The target is a nitroreductase family deazaflavin-dependent oxidoreductase from Streptomyces.

Target sequence: MTAEQDGDRDGTAEVALSPADWVARQAELYESSGGTKGTTQLGVPCLLMDYVGRRSGTVRRTVLMYGRDGEDYLIVASNGGSDRPPLWYLNLQANPEVQLRVETERFGAVAATLPAEEKARVWPGLVELFPRYGEYQAGTERDIPVVRLTRT

Starting minibinder sequence: KIDIRAIKFYKLPKKEVEKIIKDYGLEKFKDDILSIVKDIKKLKKKPDKKLEKKIYKKLEKFEEKVDKDGRKKLKDVVFMLKADFLDILIWHAQ

Structure prediction before any mutation:
């Protein structure tokens, strides 16, 4: 029987942590510290994103490296180079309104996948930020989406 | 020479990692690099919380040594080993 955690919108329900869930622990540290701890991966700045799960309708939380384009934030749906997009990306396609924490500031935003020419414009800067993005793209036939987060 | 920032160490045979170490003059840190790569490959095969913590500790200690050494190529190696580790963590989280 597979029963998901029911009804816990802030993600505090207790589950035994799997060996591969340290990213979730970073998200918990980021939020519980008010944006003063857990704010980088590999020295790259991260944001905390709350989004609506398309299947469950519950609020989910993740931590993501981000780039900037003017006042907007850019996140990359690379899923570590996998041929499948990350689940948060699929959820944003259904429910693009999110809540962000960027360090100590928390605010609403709207997600939109960049069209190809806009991705091409920002991609070199994202690879400079985290060079592995170049390798992820080279290793898959999937065009890795770049998502713009615009503060509302 | 292959750019270090294009390398996925965990996908290379040990001998090729050793060749990269030699080609870039990094022999002082050979044991550190090989040890971390070996553990990341092991983690890829099977999730293991104790091994995750061990790799974190090894990366942290190696980064301290590299910071003292100061060479950019070693900083690049640390960065790419951390990226390798993150790849595996993300892979298992899916």
């Amino acid at each position: 029987m597979t029963a998901e955690q029911d009804g816990d919108r802030d993600g505090t329900a207790e589950v035994a942590l799997s060996p591969a869930d340290w990213v979730a622990r970073q998200a918990e540290l980021y939020e519980s510290s008010g944006g003063t701890k857990g704010t980088t991966q590999l020295g790259v700045p991260c944001l905390l994103m709350d989004y609506v799960g398309r299947r469950s309708g519950t609020v989910r939380r993740t931590v993501l490296m981000y780039g900037r384009d003017g006042e907007d934030y850019l996140i990359v749906a690379s899923n570590g180079g996998s041929d499948r997009p990350p689940l948060w990306y699929l959820n944003l396609q259904a429910n693009p309104e999110v809540q962000l924490r960027v360090e100590t500031e928390r605010f609403g935003a709207v997600a939109a996948t960049l069209p190809a020419e806009e991705k091409a414009r920002v991609w070199p800067g994202l690879v400079e930020l985290f060079p592995r993005y170049g390798e992820y793209q080279a290793g898959t036939e999937r065009d890795i989406p770049v998502v713009r987060l615009t503060r509302t | 020479k292959i750019d270090i920032r294009a390398i996925k160490f965990y996908k290379l045979p040990k001998k090729e990692v050793e060749k990269i170490i030699k080609d870039y003059g990094l022999e002082k840190f050979k044991d550190d690099i090989l040890s971390i790569v070996k553990d990341i490959k092991k983690l890829k095969k099977k999730p293991d919380k104790k091994l995750e913590k061990k790799i974190y500790k090894k990366l942290e200690k190696f980064e301290e040594k590299v910071d003292k050494d100061g060479r950019k190529k070693l900083k690049d190696v640390v960065f790419m080993l951390k990226a390798d580790f993150l790849d595996i963590l993300i892979w298992h989280a899916q």

Every structure and outcome described here is computed, and none rests on a binding measurement.

The first variant, K8→D, gives a predicted loss against the starting design, which remains the reference. K8 lies in a binder loop and rests against the target's R132. An acid might seem a natural partner for arginine, but the model cannot place this variant reliably, so no new contact can be assessed.

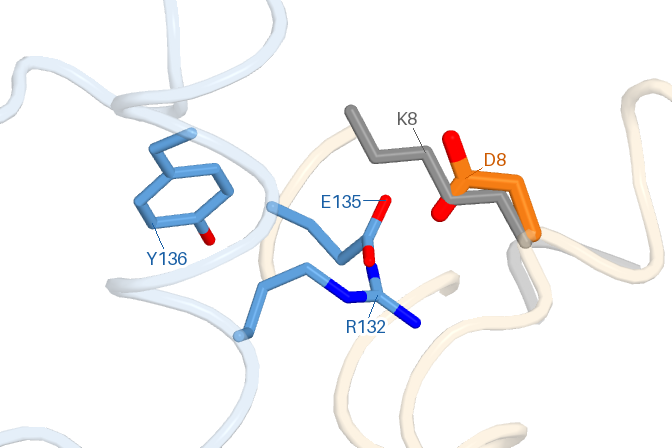
K8→D laid onto the earlier design's pose near target R132, E135 and Y136, with the old side chain gray, the new one orange and target residues blue. Here and below, any dashes link polar atoms that lie close in one sampled model; the text follows the consensus of the predictions, so the two can differ.

With H92→F, predicted affinity decreases. H92, in the binder's helix 4, has no consistent contact with the target, and the phenylalanine variant has no dependable pose. The contacts leave this result unexplained.

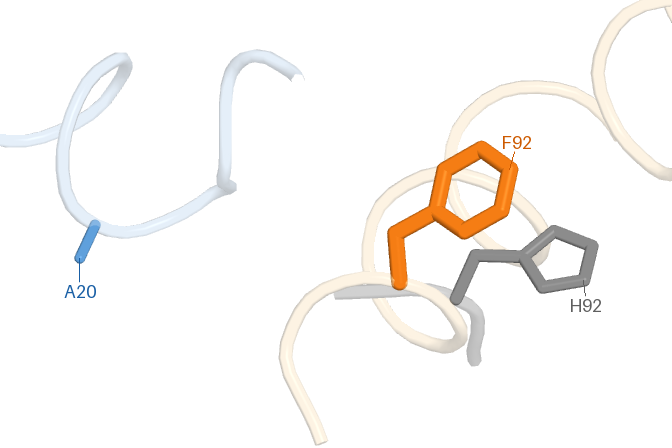
H92→F beside target A20.

The combination K8→Q/L86→F/Q94→D brings a large predicted gain and becomes the reference. Q8 keeps the contact with the target's R132, while position 86 in helix 4 moves from target W22 to A20. At the binder's C-terminus, Q94 had hydrogen-bonded to target N79; D94 instead hydrogen-bonds to S82 and forms a salt bridge with R84. The pose shifts, and the binder's R5 gains a backbone-to-backbone hydrogen bond with R132. The new charge pair is a plausible contributor, but no single mutation can be credited.

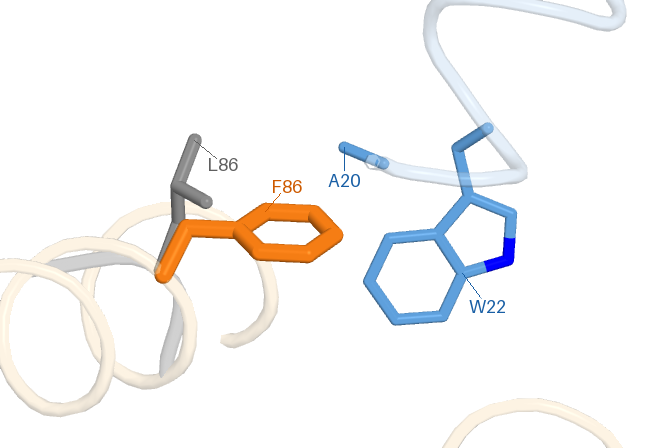
L86→F near target A20 and W22, with the old binder laid onto the new pose.

Predicted affinity increases with F79→Y, which is carried forward. In helix 4, F79 touches the target's Q41, L42, M65 and F130, whereas tyrosine keeps only L42. As the pose shifts, the binder's K82 meets L42, A83 meets R132 and A93 meets P19. The hydroxyl may favor a less buried ring, so the benefit could lie in how the whole helix settles.

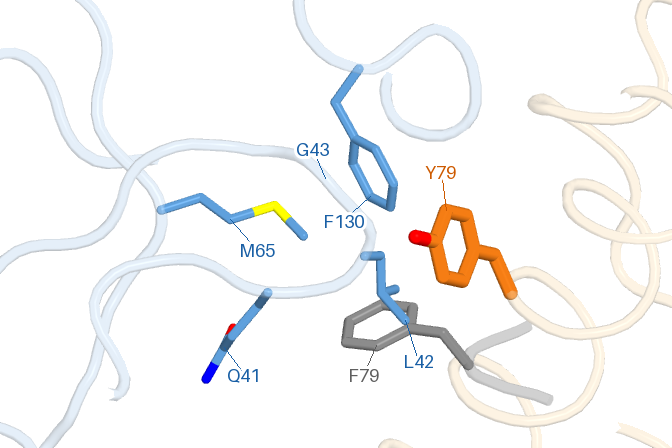
F79→Y among target Q41, L42, G43, M65 and F130.

Y56→W makes the binder less likely to bind, by the model. Y56, in helix 3, lies against the target's W22, which the larger tryptophan only grazes. The binder's R5 and A6 also lose target P131, and Q8 loses R132. The bigger ring apparently fits this site less well.

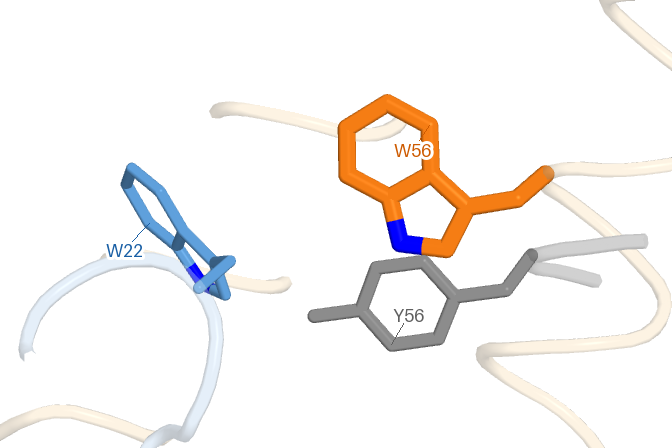
Y56→W beside target W22.

A large predicted loss follows D84→W. The aspartate, in helix 4, forms a salt bridge with the target's R132, and the tryptophan variant cannot be positioned with any certainty. Removing the negative charge is a likely cause, though added bulk may also matter.

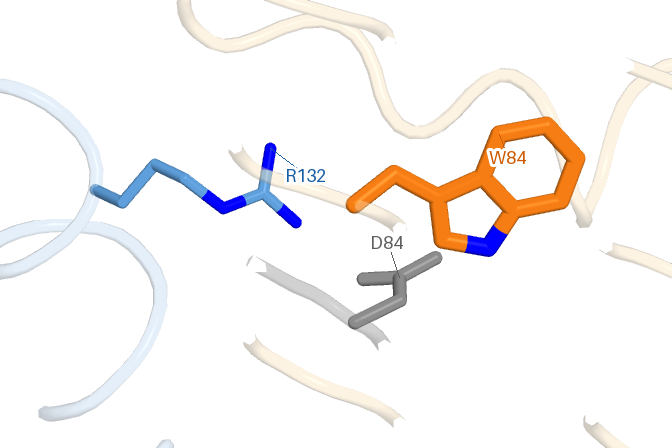
D84→W beside target R132.

For A83→N, predicted affinity decreases sharply. A83 sits against the target's R132, and asparagine touches both R132 and F130. Meanwhile the binder's K82 loses target L42, and R5 and A6 lose P131. A larger, polar side chain probably crowds a spot that suits a methyl group.

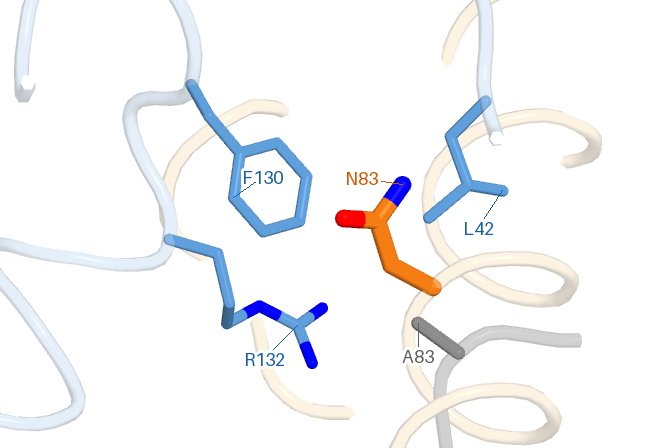
A83→N with target L42, F130 and R132.

The D87→H variant is much less likely to bind, by the model. From helix 4, D87 makes a second salt bridge to the target's R132, hydrogen-bonds to Y136 and touches G80. Histidine retains only G80, adding a hydrogen bond to its backbone. The pose shifts, and the binder's W91 loses its contacts with target N79 and G80. A mostly neutral ring seems a poor substitute for a carboxylate serving two partners.

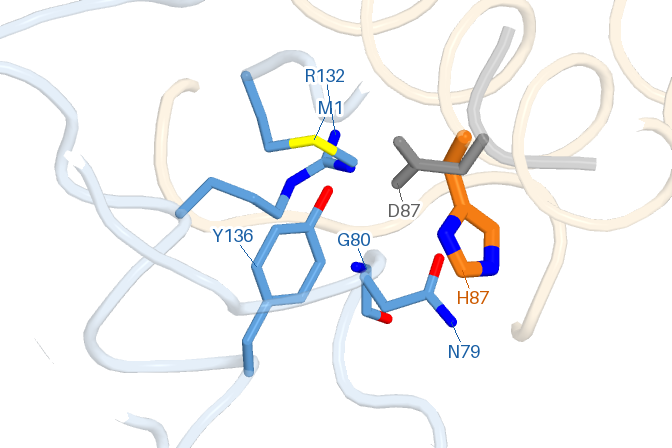
D87→H with target N79, G80, R132 and Y136.

Together, K11→E/Y79→I/W91→Q produce a large predicted loss. Binder loop position 11 has no regular target contact in either form, and I79 still touches the target's L42. The clearest change is in helix 4, where W91 had hydrogen-bonded to the backbone of target N79 and lain against G80 and S82. Glutamine only brushes N79 and S82. Losing the broad indole may be responsible, although the three effects cannot be separated.

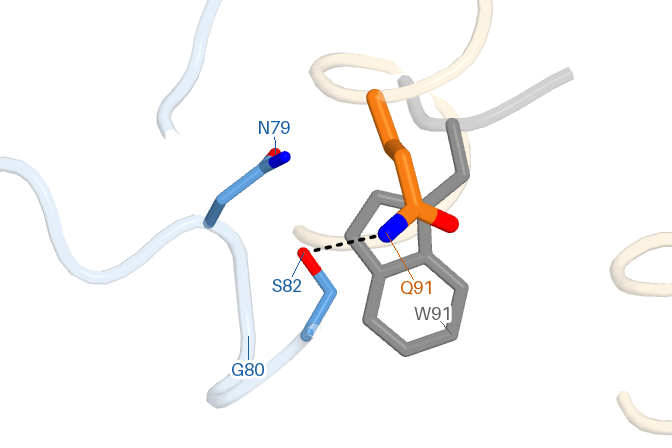
W91→Q near target N79, G80 and S82.

I40→V yields a predicted gain and enters the reference. Neither residue at this position in the binder's helix 2 has a persistent target contact. Removing one carbon might adjust the binder's own packing, but the interface offers no explanation.

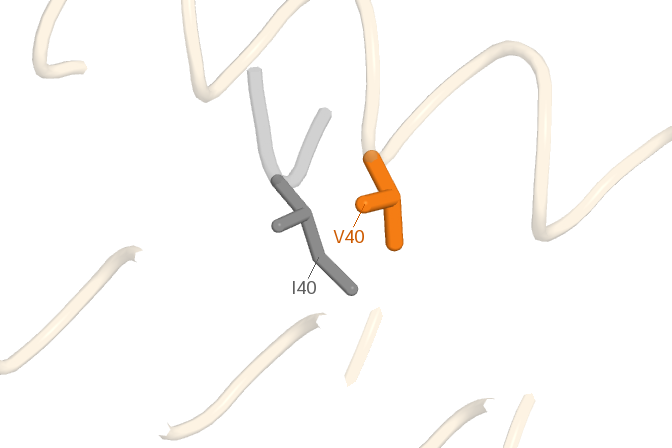
I40→V, with no target residue close enough to be drawn.

Predicted affinity decreases steeply with K73→A/A93→M. Both positions are in helix 4, and neither holds a stable target contact in the reference. A73 remains uninvolved, while M93 reaches the target's P19. The pose shifts: the binder's Y56 gains a hydrogen bond to target D21, but K82 loses L42 and W91 loses the hydrogen bond it makes in the reference to the G80 backbone. The rearrangement may cost more than the new contacts provide.

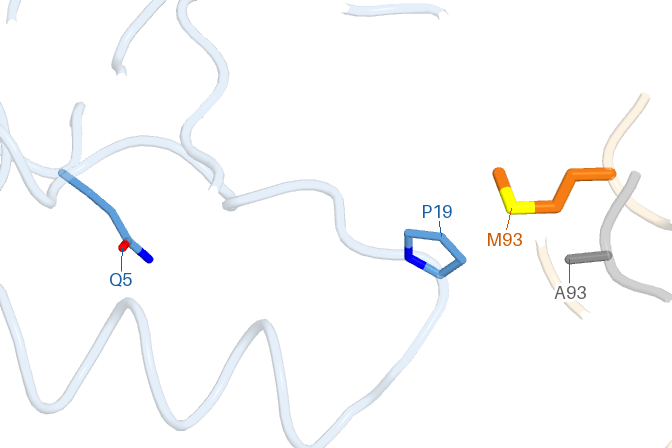
A93→M near target Q5 and P19.

D84→A also leads to a large predicted loss. Alanine has little contact with the target's R132 and cannot form the salt bridge. The pose shifts, and the binder's F86 leaves target W22, which it touches in the reference. Since both a small and a large neutral residue fare badly here, the missing carboxylate is the simplest explanation.

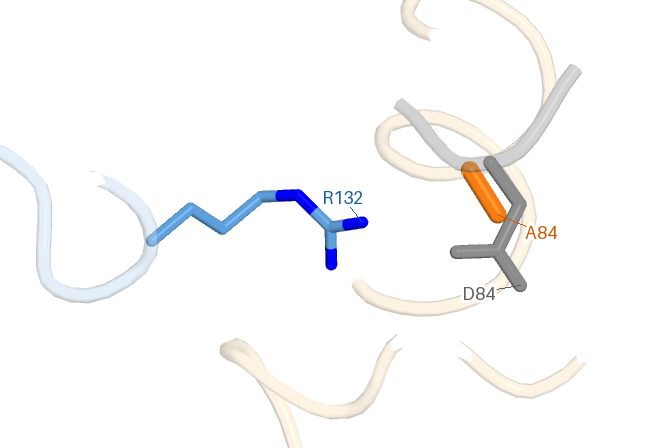
D84→A beside target R132.

By the model, W91→K leaves the binder far less likely to bind. Tryptophan hydrogen-bonds to the backbone of the target's G80 and covers S82, whereas lysine makes only glancing contact with G81. In the shifted pose, the binder's K82 and A83 lose target L42 and R132, respectively. This single mutation agrees with the earlier glutamine variant, suggesting that a flexible polar chain cannot replace a flat ring that also donates a hydrogen bond.

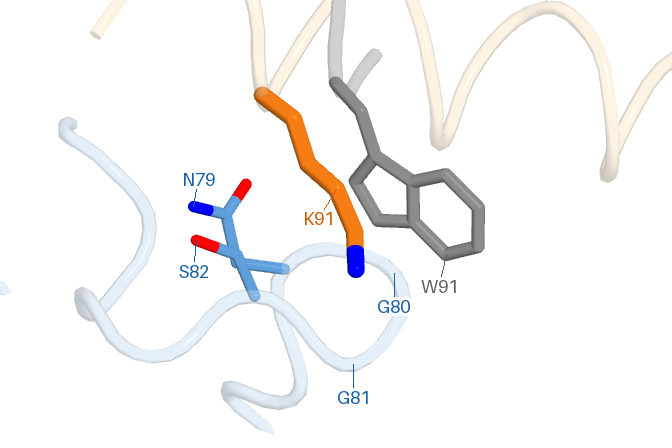
W91→K near target N79, G80, G81 and S82.

With F86→P, the predicted loss is large. F86 lies against the target's W22, and the model finds no trustworthy pose for the proline variant. Proline removes the aromatic surface and lacks the backbone NH needed within a helix, so it may also distort helix 4, which carries most of the interface.

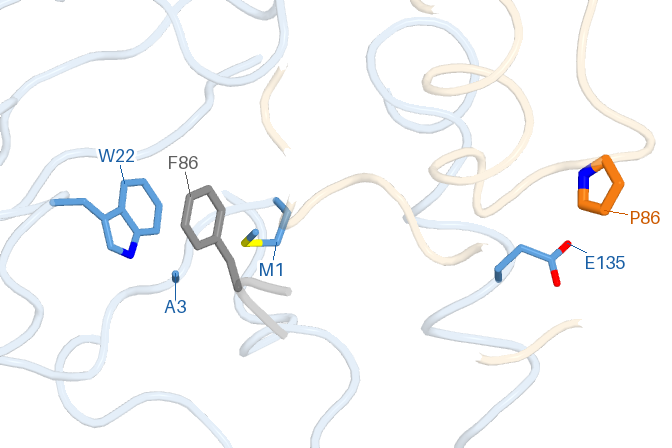
F86→P laid onto the earlier design's pose, with target M1, A3, W22 and E135.

The pair V78→Y/A93→M increases predicted affinity and is retained. Position 78 in helix 4 has no lasting target contact before or after. M93 now rests on both P19 and A20 of the target, a nonpolar patch suited to methionine, and the only contact lost is between binder A6 and target P131. Because A93→M also appeared in a much poorer variant, its value may depend on the accompanying mutation, and neither change is isolated.

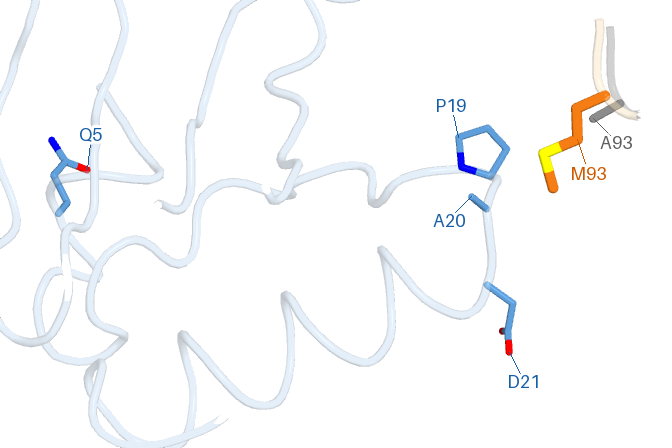
A93→M near target Q5, P19, A20 and D21.

This variant is the best overall. It carries K8→Q/I40→V/V78→Y/F79→Y/L86→F/A93→M/Q94→D, has a confidently modelled interface and shows a large predicted gain over the starting design.

Final sequence: KIDIRAIQFYKLPKKEVEKIIKDYGLEKFKDDILSIVKDVKKLKKKPDKKLEKKIYKKLEKFEEKVDKDGRKKLKDVYYMLKADFFDILIWHMD

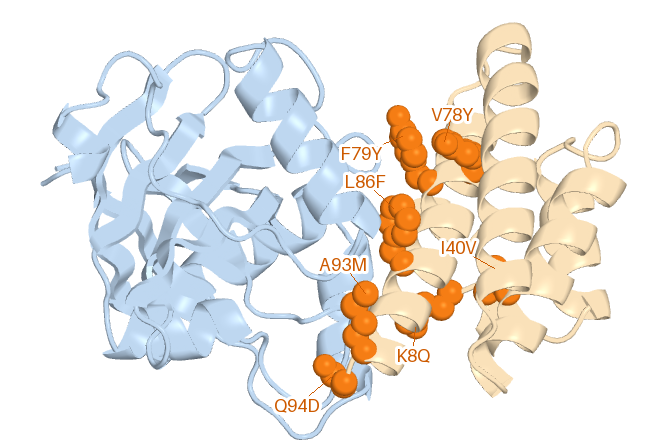
The whole final complex, with the target pale blue, the binder pale orange and side chains that differ from the start as orange spheres.

Against this target, the predictions favor a helix that presents two acids to the target's R132: binder D84 and D87, the latter also hydrogen-bonding to target Y136. Beside them, binder position 83 does best small. The binder's N-terminal loop supports this site, with R5 at target E128 and P131 and the I7 backbone at R132. The target's loop from N79 to S82 is best served by tryptophan at binder position 91, with D94 adding a hydrogen bond to S82.

Nonpolar contacts complete the modelled interface. Binder F86, L89 and I90 gather around target W22, M93 covers P19 and A20, and Y79 and K82 meet L42, with tyrosine preferred to phenylalanine at 79. The predictions argue against neutralizing either acid at R132, replacing the binder's W91 with a flexible polar residue, or putting proline in the interface helix. They also disfavor binder N83, W56, D8 and F92.